Target, a bacterial YgiT-type zinc finger domain-containing protein: MKHCSIHGCPGEYFKQVINHLVTMSGKPVIIENVPAEVCQVCGDTLLDIETAEAIEGLLANPGQPVHTVPAYAMPEKAMAA

Starting minibinder: SLILLVKDPDLILTLALSYKIEHMKKNGLSSKEFIEKAYERYHKARAEFKEGKITLEEAIKYIKED

Modelled complex:
Amino acid sequence: MKHCSIHGCPGEYFKQVINHLVTMSGKPVIIENVPAEVCQVCGDTLLDIETAEAIEGLLANPGQPVHTVPAYAMPEKAMAA
Amino acid sequence: SLILLVKDPDLILTLALSYKIEHMKKNGLSSKEFIEKAYERYHKARAEFKEGKITLEEAIKYIKED
Repeated sequence: MKHCSIHGCPGEYFKQVINHLVTMSGKPVIIENVPAEVCQVCGDTLLDIETAEAIEGLLANPGQPVHTVPAYAMPEKAMAA
Repeated sequence: SLILLVKDPDLILTLALSYKIEHMKKNGLSSKEFIEKAYERYHKARAEFKEGKITLEEAIKYIKED
């Protein structure tokens, strides 16, 4: 049983697969099927060394994306209202 | 803000731990006790960063130092 390391959090980490968002050269990149440990209470997420090194290698040589998604920007004028 | 340049603290802090462990192994410090100590420091620094007590740079430094 692995207790959450965040102060005051009574939760535990459980293994799950997540979509991991990373900013690379100022642009968002989604890495799917990332194994992680996630706290059931606060959502704190741990990446183990093997996973972190795999992500680093992927970001260095990403190859072809498995698919693409649309990206939208918040309108500047609408925010000023 | 300079904080916006750090887009993935979970990735960055685990890579700092990886670097520390590789460095320790290169210097012959690969016993279970040394590895467990490195993990304890990693979790402490990570928790303090998430609580806003230290910066990401301070957490990285703490993880990497002896």

Every structure and binding outcome described here was computed, not measured.

## Candidate 1

With L2F, L5R and A47D, computed binding went down sharply from the starting design, the first parent. Binder loop residues L2 and L5 had made no steady target contact, and A47 in helix 2 had only grazed target S5 and I6. The variant could not be placed confidently on the target, a result these sparse contacts did not explain.

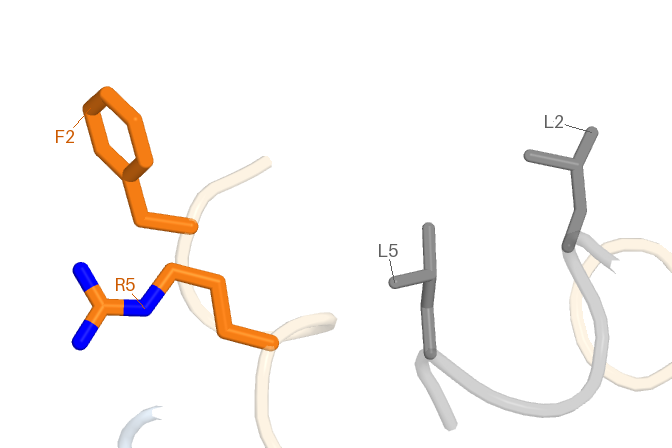
L5R and L2F on the parent's pose, with old side chains gray and new ones orange; target residues, blue elsewhere, are too distant to be drawn. Each close-up shows one of several predicted models, with close polar atoms joined by dashes; the text goes by what most predictions agree on, which may be fewer bonds.

## Candidate 2

L11Y, S18T and R46Y scored far below the parent, with no reliable predicted pose. In binder helix 1, L11 had packed against target A52 and I55, while S18 had touched target I49 and hydrogen-bonded to E53. In helix 2, R46 had formed a salt bridge with target D44, bonded to the T45 backbone and rested on L46. Tyrosine could not supply that salt bridge, one plausible cause.

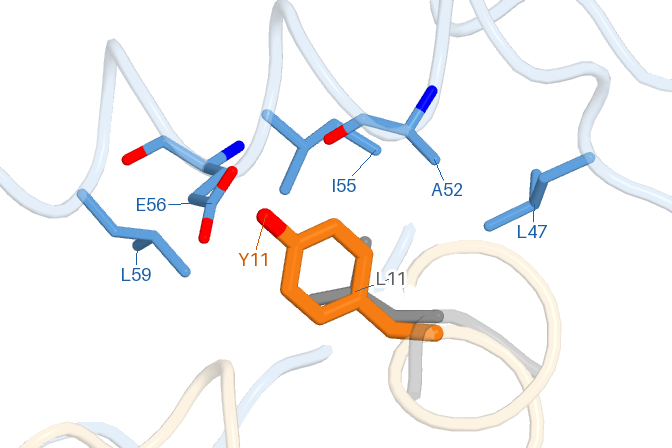
L11Y on the parent's pose, near target A52, I55 and L59.

## Candidate 3

L15V, R46D and K50P were expected to hurt greatly, and left the binding mode uncertain. Binder L15 had lain against target A52, E53 and E56. K50, a helical turn beyond R46, had packed on target I6 and formed a second salt bridge with D44. Both positive partners of D44 were now gone, and proline may also have distorted helix 2.

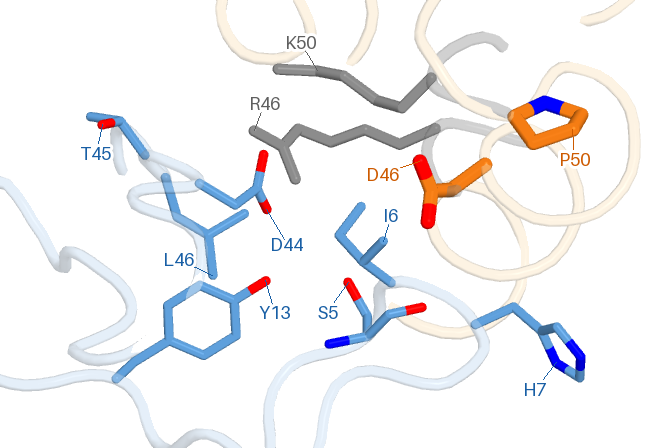
R46D and K50P on the parent's pose, near target I6, D44 and L46.

## Candidate 4

Carrying D8G, S18N and R46M, this candidate badly underperformed the parent in silico. Binder loop residue D8 had hydrogen-bonded to target H20 and packed on H20 and V22, which glycine had no side chain to do. Methionine offered target D44 no charge. With no dependable pose, the effect of asparagine near target E53 was unknown.

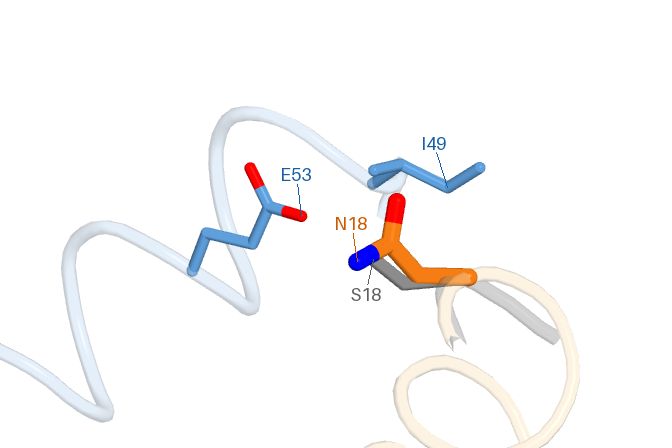
S18N on the parent's pose, near target I49 and E53.

## Candidate 5

L11V, S18V and R46K gave what was expected to be a much weaker binder, without a settled pose. Valine shortened the binder's reach toward target A52 and I55 and, at position 18, could not hydrogen-bond to target E53. Lysine preserved the charge facing target D44, though not arginine's forked set of hydrogen-bond donors. These mild-looking changes could not be judged separately.

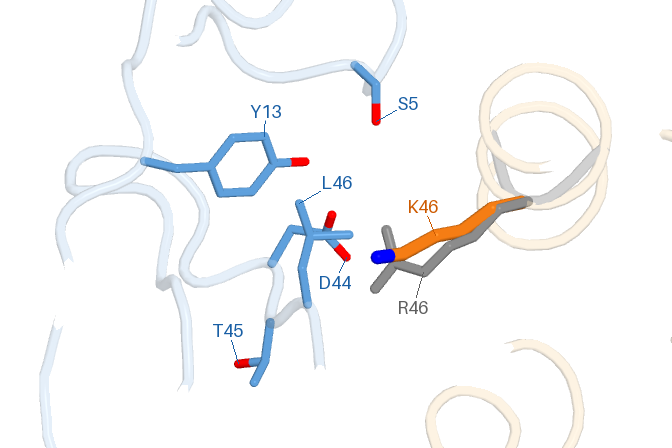
R46K on the parent's pose, near target D44, T45 and L46.

## Candidate 6

Computed binding went down steeply with K7R, L11Q and Y39M. Binder K7 had packed on target T23 from the loop, and Y39 in helix 2 had just brushed target I49. No convincing complex emerged, perhaps because glutamine brought a polar amide to the nonpolar patch at target A52 and I55.

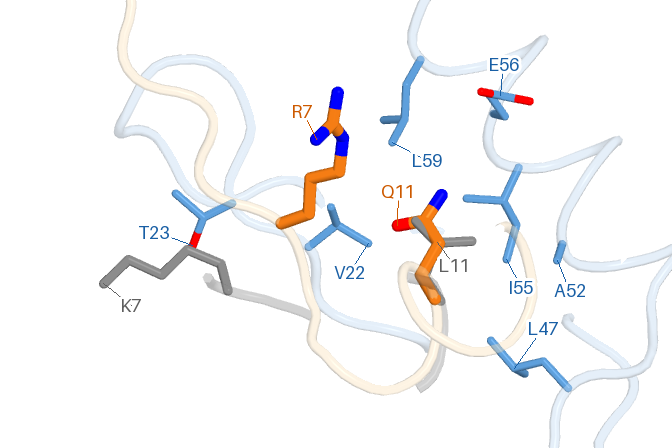
L11Q and K7R on the parent's pose, near target T23, A52 and I55.

## Candidate 7

R46L, K50M and E51Q scored well below the parent, and the predicted placement became unreliable. Binder E51 had packed on target H7 and hydrogen-bonded to its backbone, a role glutamine might have filled. Leucine and methionine could still offer nonpolar packing, but neither could pair with target D44, suggesting that packing alone was insufficient here.

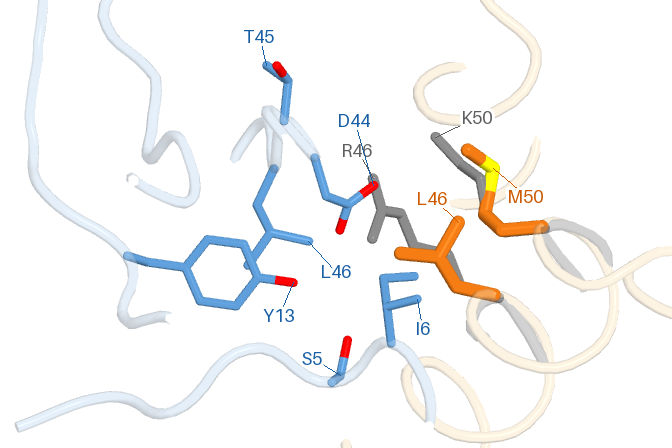
R46L and K50M on the parent's pose, near target I6, D44 and L46.

## Candidate 8

The combination S18A, Y42F and K50E was expected to hurt severely, and yielded no trustworthy pose. Binder Y42 had barely reached target L46 and L47. Alanine removed the hydroxyl that had bonded to target E53, while K50E reversed a charge beside target D44. With binder D10 already close to that aspartate, added repulsion was a reasonable suspect.

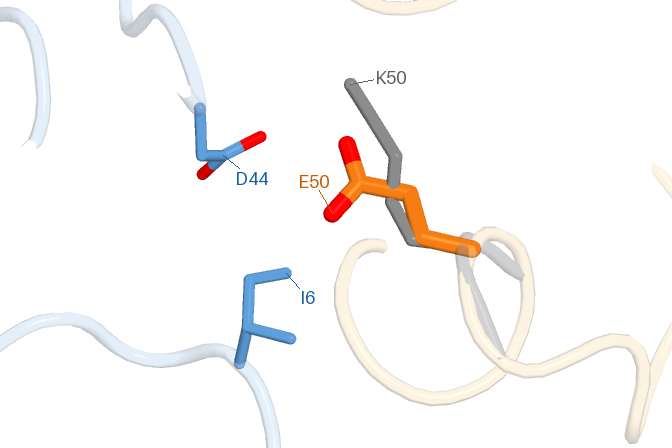
K50E on the parent's pose, near target I6 and D44.

## Candidate 9

K7Y, L11F and Y39F underperformed the parent in silico by a wide margin, with no confidently modelled complex. Rings replaced the binder side chains on target T23 and on A52 and I55, while the slight contact with I49 had involved the third changed residue. Phenylalanine kept position 11 hydrophobic, so shape may have mattered there too.

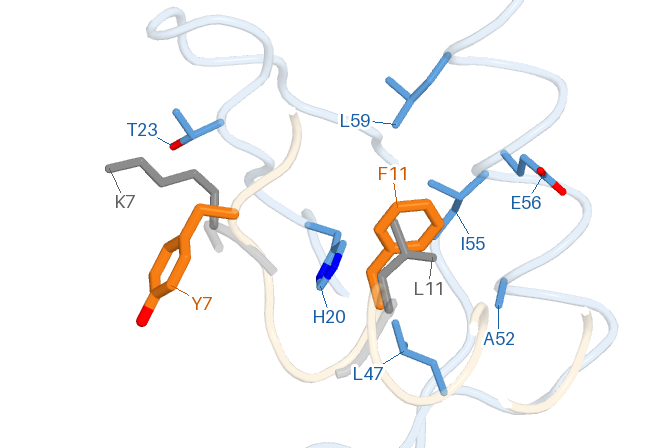
L11F and K7Y near target T23, A52 and I55.

## Candidate 10

A far weaker binder was expected from R46M, A47Q and K50M, and its position on the target was unresolved. Glutamine added bulk where binder A47 had skimmed target S5 and I6. As in candidate 7, both salt bridges to target D44 became impossible, the likelier explanation.

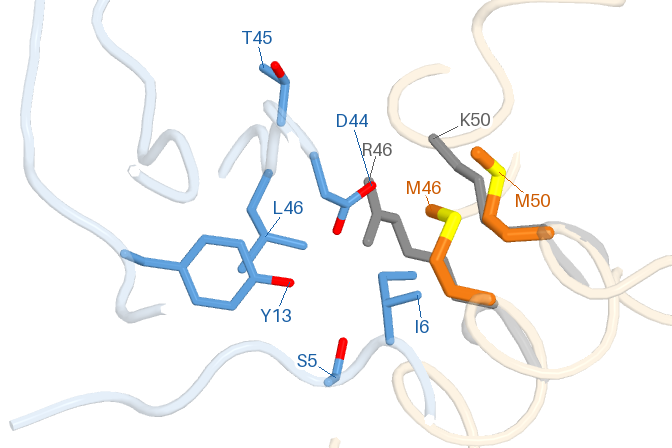
R46M and K50M on the parent's pose, near target I6, D44 and L46.

## Candidate 11

After L11Y, S18Y and I21W, computed binding went down a long way. Binder I21 had made only glancing contact with target I49. Three large rings now lined the face of helix 1 that had met target I49, A52, E53 and I55. Crowding was plausible, although the pose was too uncertain to show it.

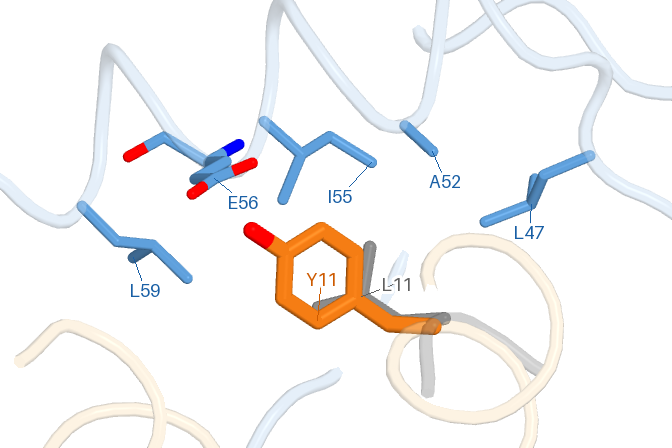
L11Y near target A52, I55 and L59.

## Candidate 12

D10E, R46Q and E51K scored far below the parent and gave no credible predicted arrangement. Glutamate retained the binder's negative charge near target D44, while glutamine removed a positive charge that had offset it. Lysine could not accept a hydrogen bond from the target H7 backbone. Either loss could have contributed.

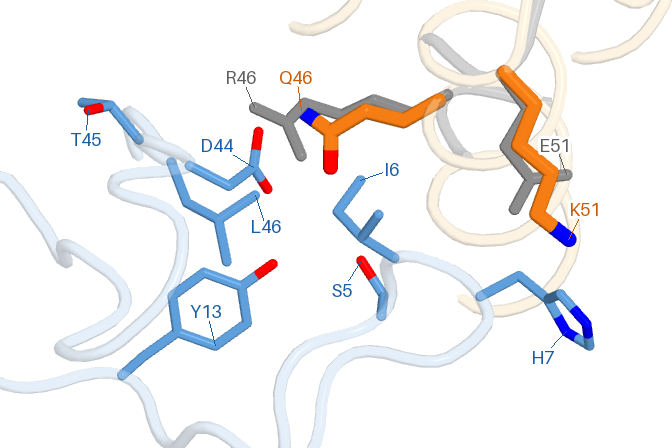
R46Q and E51K on the parent's pose, near target H7, D44 and T45.

## Candidate 13

D8N, T14I and E51M underperformed the parent in silico, though less drastically. Binder N8 kept the hydrogen bond to target H20 and the packing on V22, and added a bond to the L21 backbone. In helix 1, T14 had bonded to the target L47 backbone and packed on D48, I49 and A52; isoleucine kept only the last two contacts.

Binder M51 still touched target H7 but lost the backbone bond, and binder H43 lost its packing on target L46. The two missing bonds to the target's backbone may have outweighed the new one.

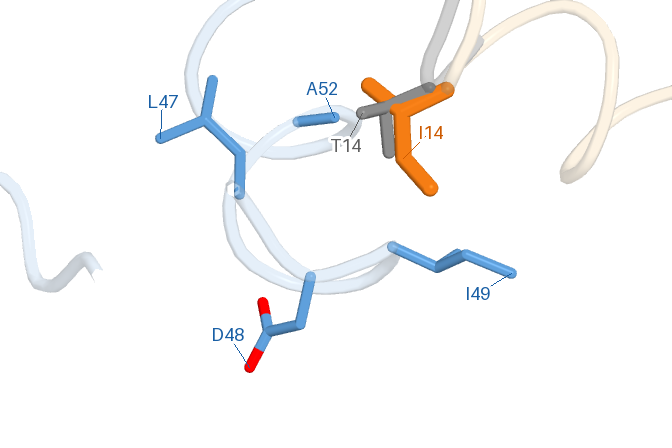
T14I near target L47, D48, I49 and A52.

## Candidate 14

Together, D8T, L11F and K50Y were expected to hurt considerably, and no pose could be trusted. Threonine altered the binder's hydrogen-bonding partner for target H20, phenylalanine again replaced the leucine on target A52 and I55, and tyrosine removed a salt bridge to D44. Three separate patches were changed, so the cause remained open.

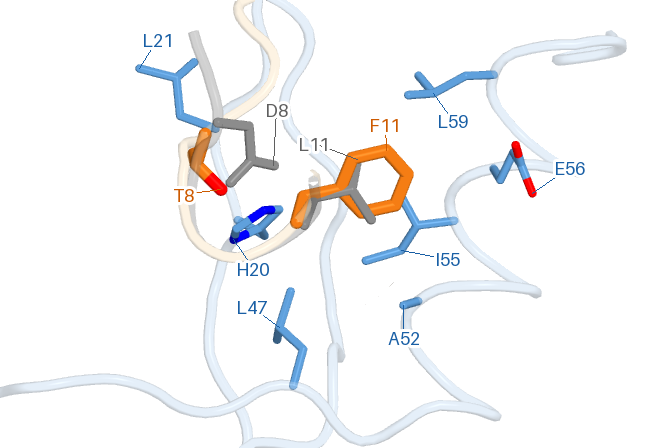
L11F and D8T on the parent's pose, near target H20, A52 and I55.

## Candidate 15

L15F, R46E and E51K produced a large drop in computed binding and an uncertain complex. Phenylalanine enlarged the binder side chain against target A52, E53 and E56, and lysine displaced the acid bonded to target H7. Glutamate at position 46 probably turned attraction to target D44 into repulsion.

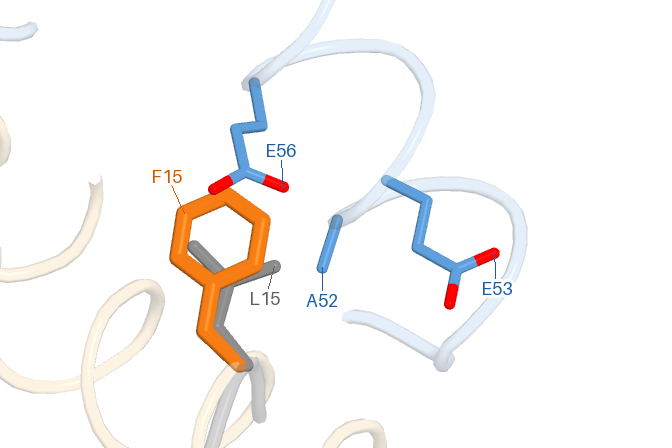
L15F on the parent's pose, near target A52, E53 and E56.

## Candidate 16

With T14W, H43V and R46F, the design was expected to be a much weaker binder and lacked a reliable pose. Tryptophan may have been too large for the spot where binder T14 had bonded to the target L47 backbone. Both helix 2 residues that had packed on target L46 also changed, and phenylalanine could not pair with target D44.

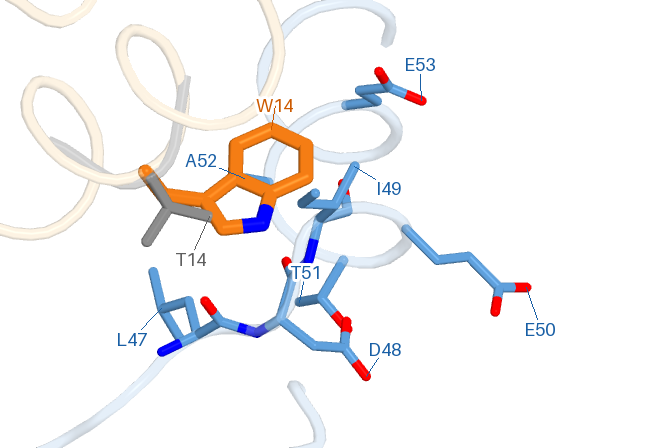
T14W on the parent's pose, near target L47, D48, I49 and A52.

## Candidate 17

K7D, S30D and H43F scored above the parent in the predictions. Binder D7 kept the packing on target T23 and added a backbone-to-backbone hydrogen bond with it. F43 packed on target L46 as histidine had, presumably offering the leucine a better nonpolar match. Binder loop position 30 made no steady contact before or after.

No single change could be credited. All three were carried forward in the new parent.

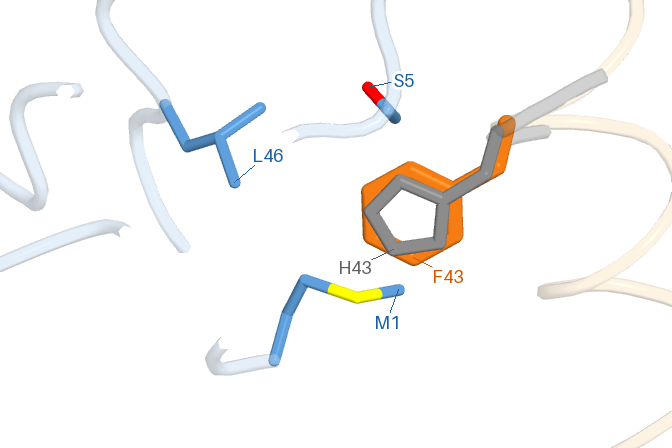
H43F near target M1, S5 and L46.

## Candidate 18

Adding L5Y, S18R and A47G made computed binding go up from candidate 17. Binder S18 had offered one hydrogen bond to target E53. Arginine kept the packing on target I49, also packed on E53, and formed salt bridges with both E53 and E56. A long, positive side chain seemed well suited to this acidic pair, though its effect was not isolated. Binder Y5 retained the parent's backbone bond to target S25, and G47, like alanine, scarcely met target S5.

Elsewhere, binder V6 gained packing on target L59, while binder E22 came near the like-charged target E53. Binder L15 lost contact with target E53, Y19 lost a hydrogen bond to target E56, and E51 still bonded to target H7 but no longer to its backbone. This candidate became the parent.

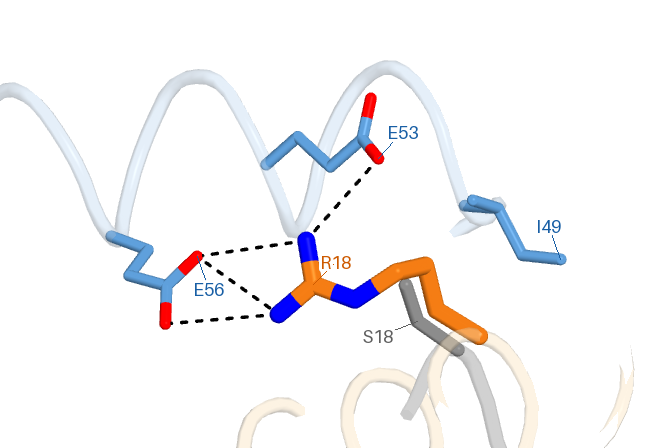
S18R near target I49, E53 and E56.

## Candidate 19

D8G, R18N and E51Q underperformed candidate 18 heavily in silico, leaving no dependable pose. Glycine removed the binder side chain that had met target H20 and V22, and glutamine neutralized the partner of target H7. Asparagine, shorter and uncharged, could not reproduce the salt bridges to target E53 and E56, which probably contributed. The parent was kept.

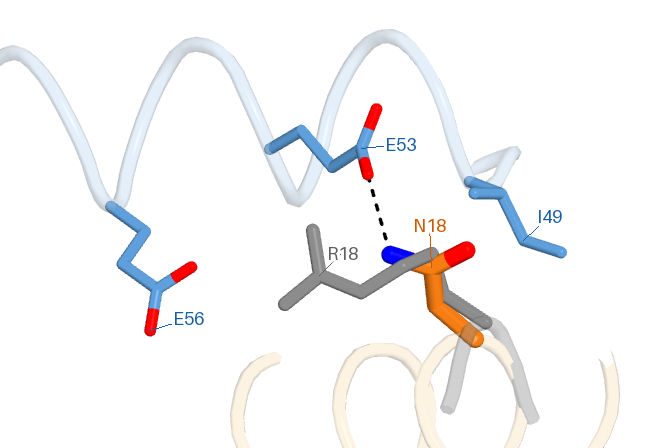
R18N near target I49, E53 and E56.

## What the predictions favor

Candidate 18 was the best design overall. It carried L5Y, K7D, S18R, S30D, H43F and A47G, had a confidently modelled interface, and was expected to be a far stronger binder than the starting design.

Final sequence: SLILYVDDPDLILTLALRYKIEHMKKNGLDSKEFIEKAYERYFKARGEFKEGKITLEEAIKYIKED

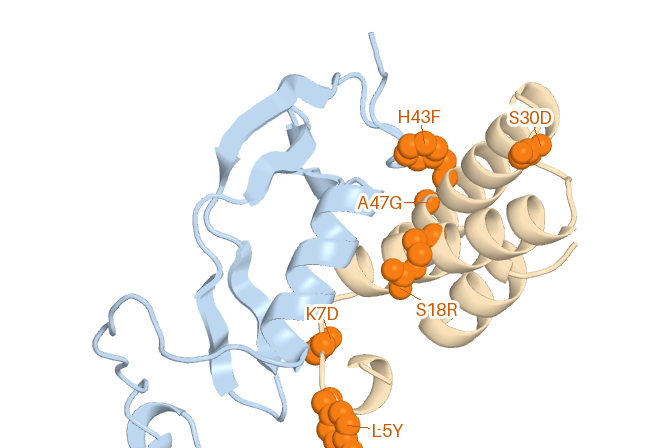
The final complex, with the target pale blue, the binder pale orange and side chains that differ from the start as orange spheres.

Because changes always came in threes, preferences at single positions remain inferences. On binder helix 1, the predictions favor leucines at 11 and 15 against the target helix around A52, a small hydrogen-bonding threonine at 14 for the target L47 backbone, and arginine at 18 for target E53 and E56.

On helix 2, they favor positive R46 and K50 around target D44, phenylalanine at 43 on target L46, and glutamate at 51 for target H7. In the binder's opening loop, they favor backbone pairing from positions 5 and 7 to target S25 and T23, with a hydrogen-bonding side chain such as aspartate at 8 for target H20.

The predictions argue against neutralizing or reversing the charges facing target D44, adding bulk at binder positions 11 and 14, and giving up bonds to the target's backbone. Every candidate that replaced binder L11, R46 or K50 scored far below its parent, even when the substitution looked conservative.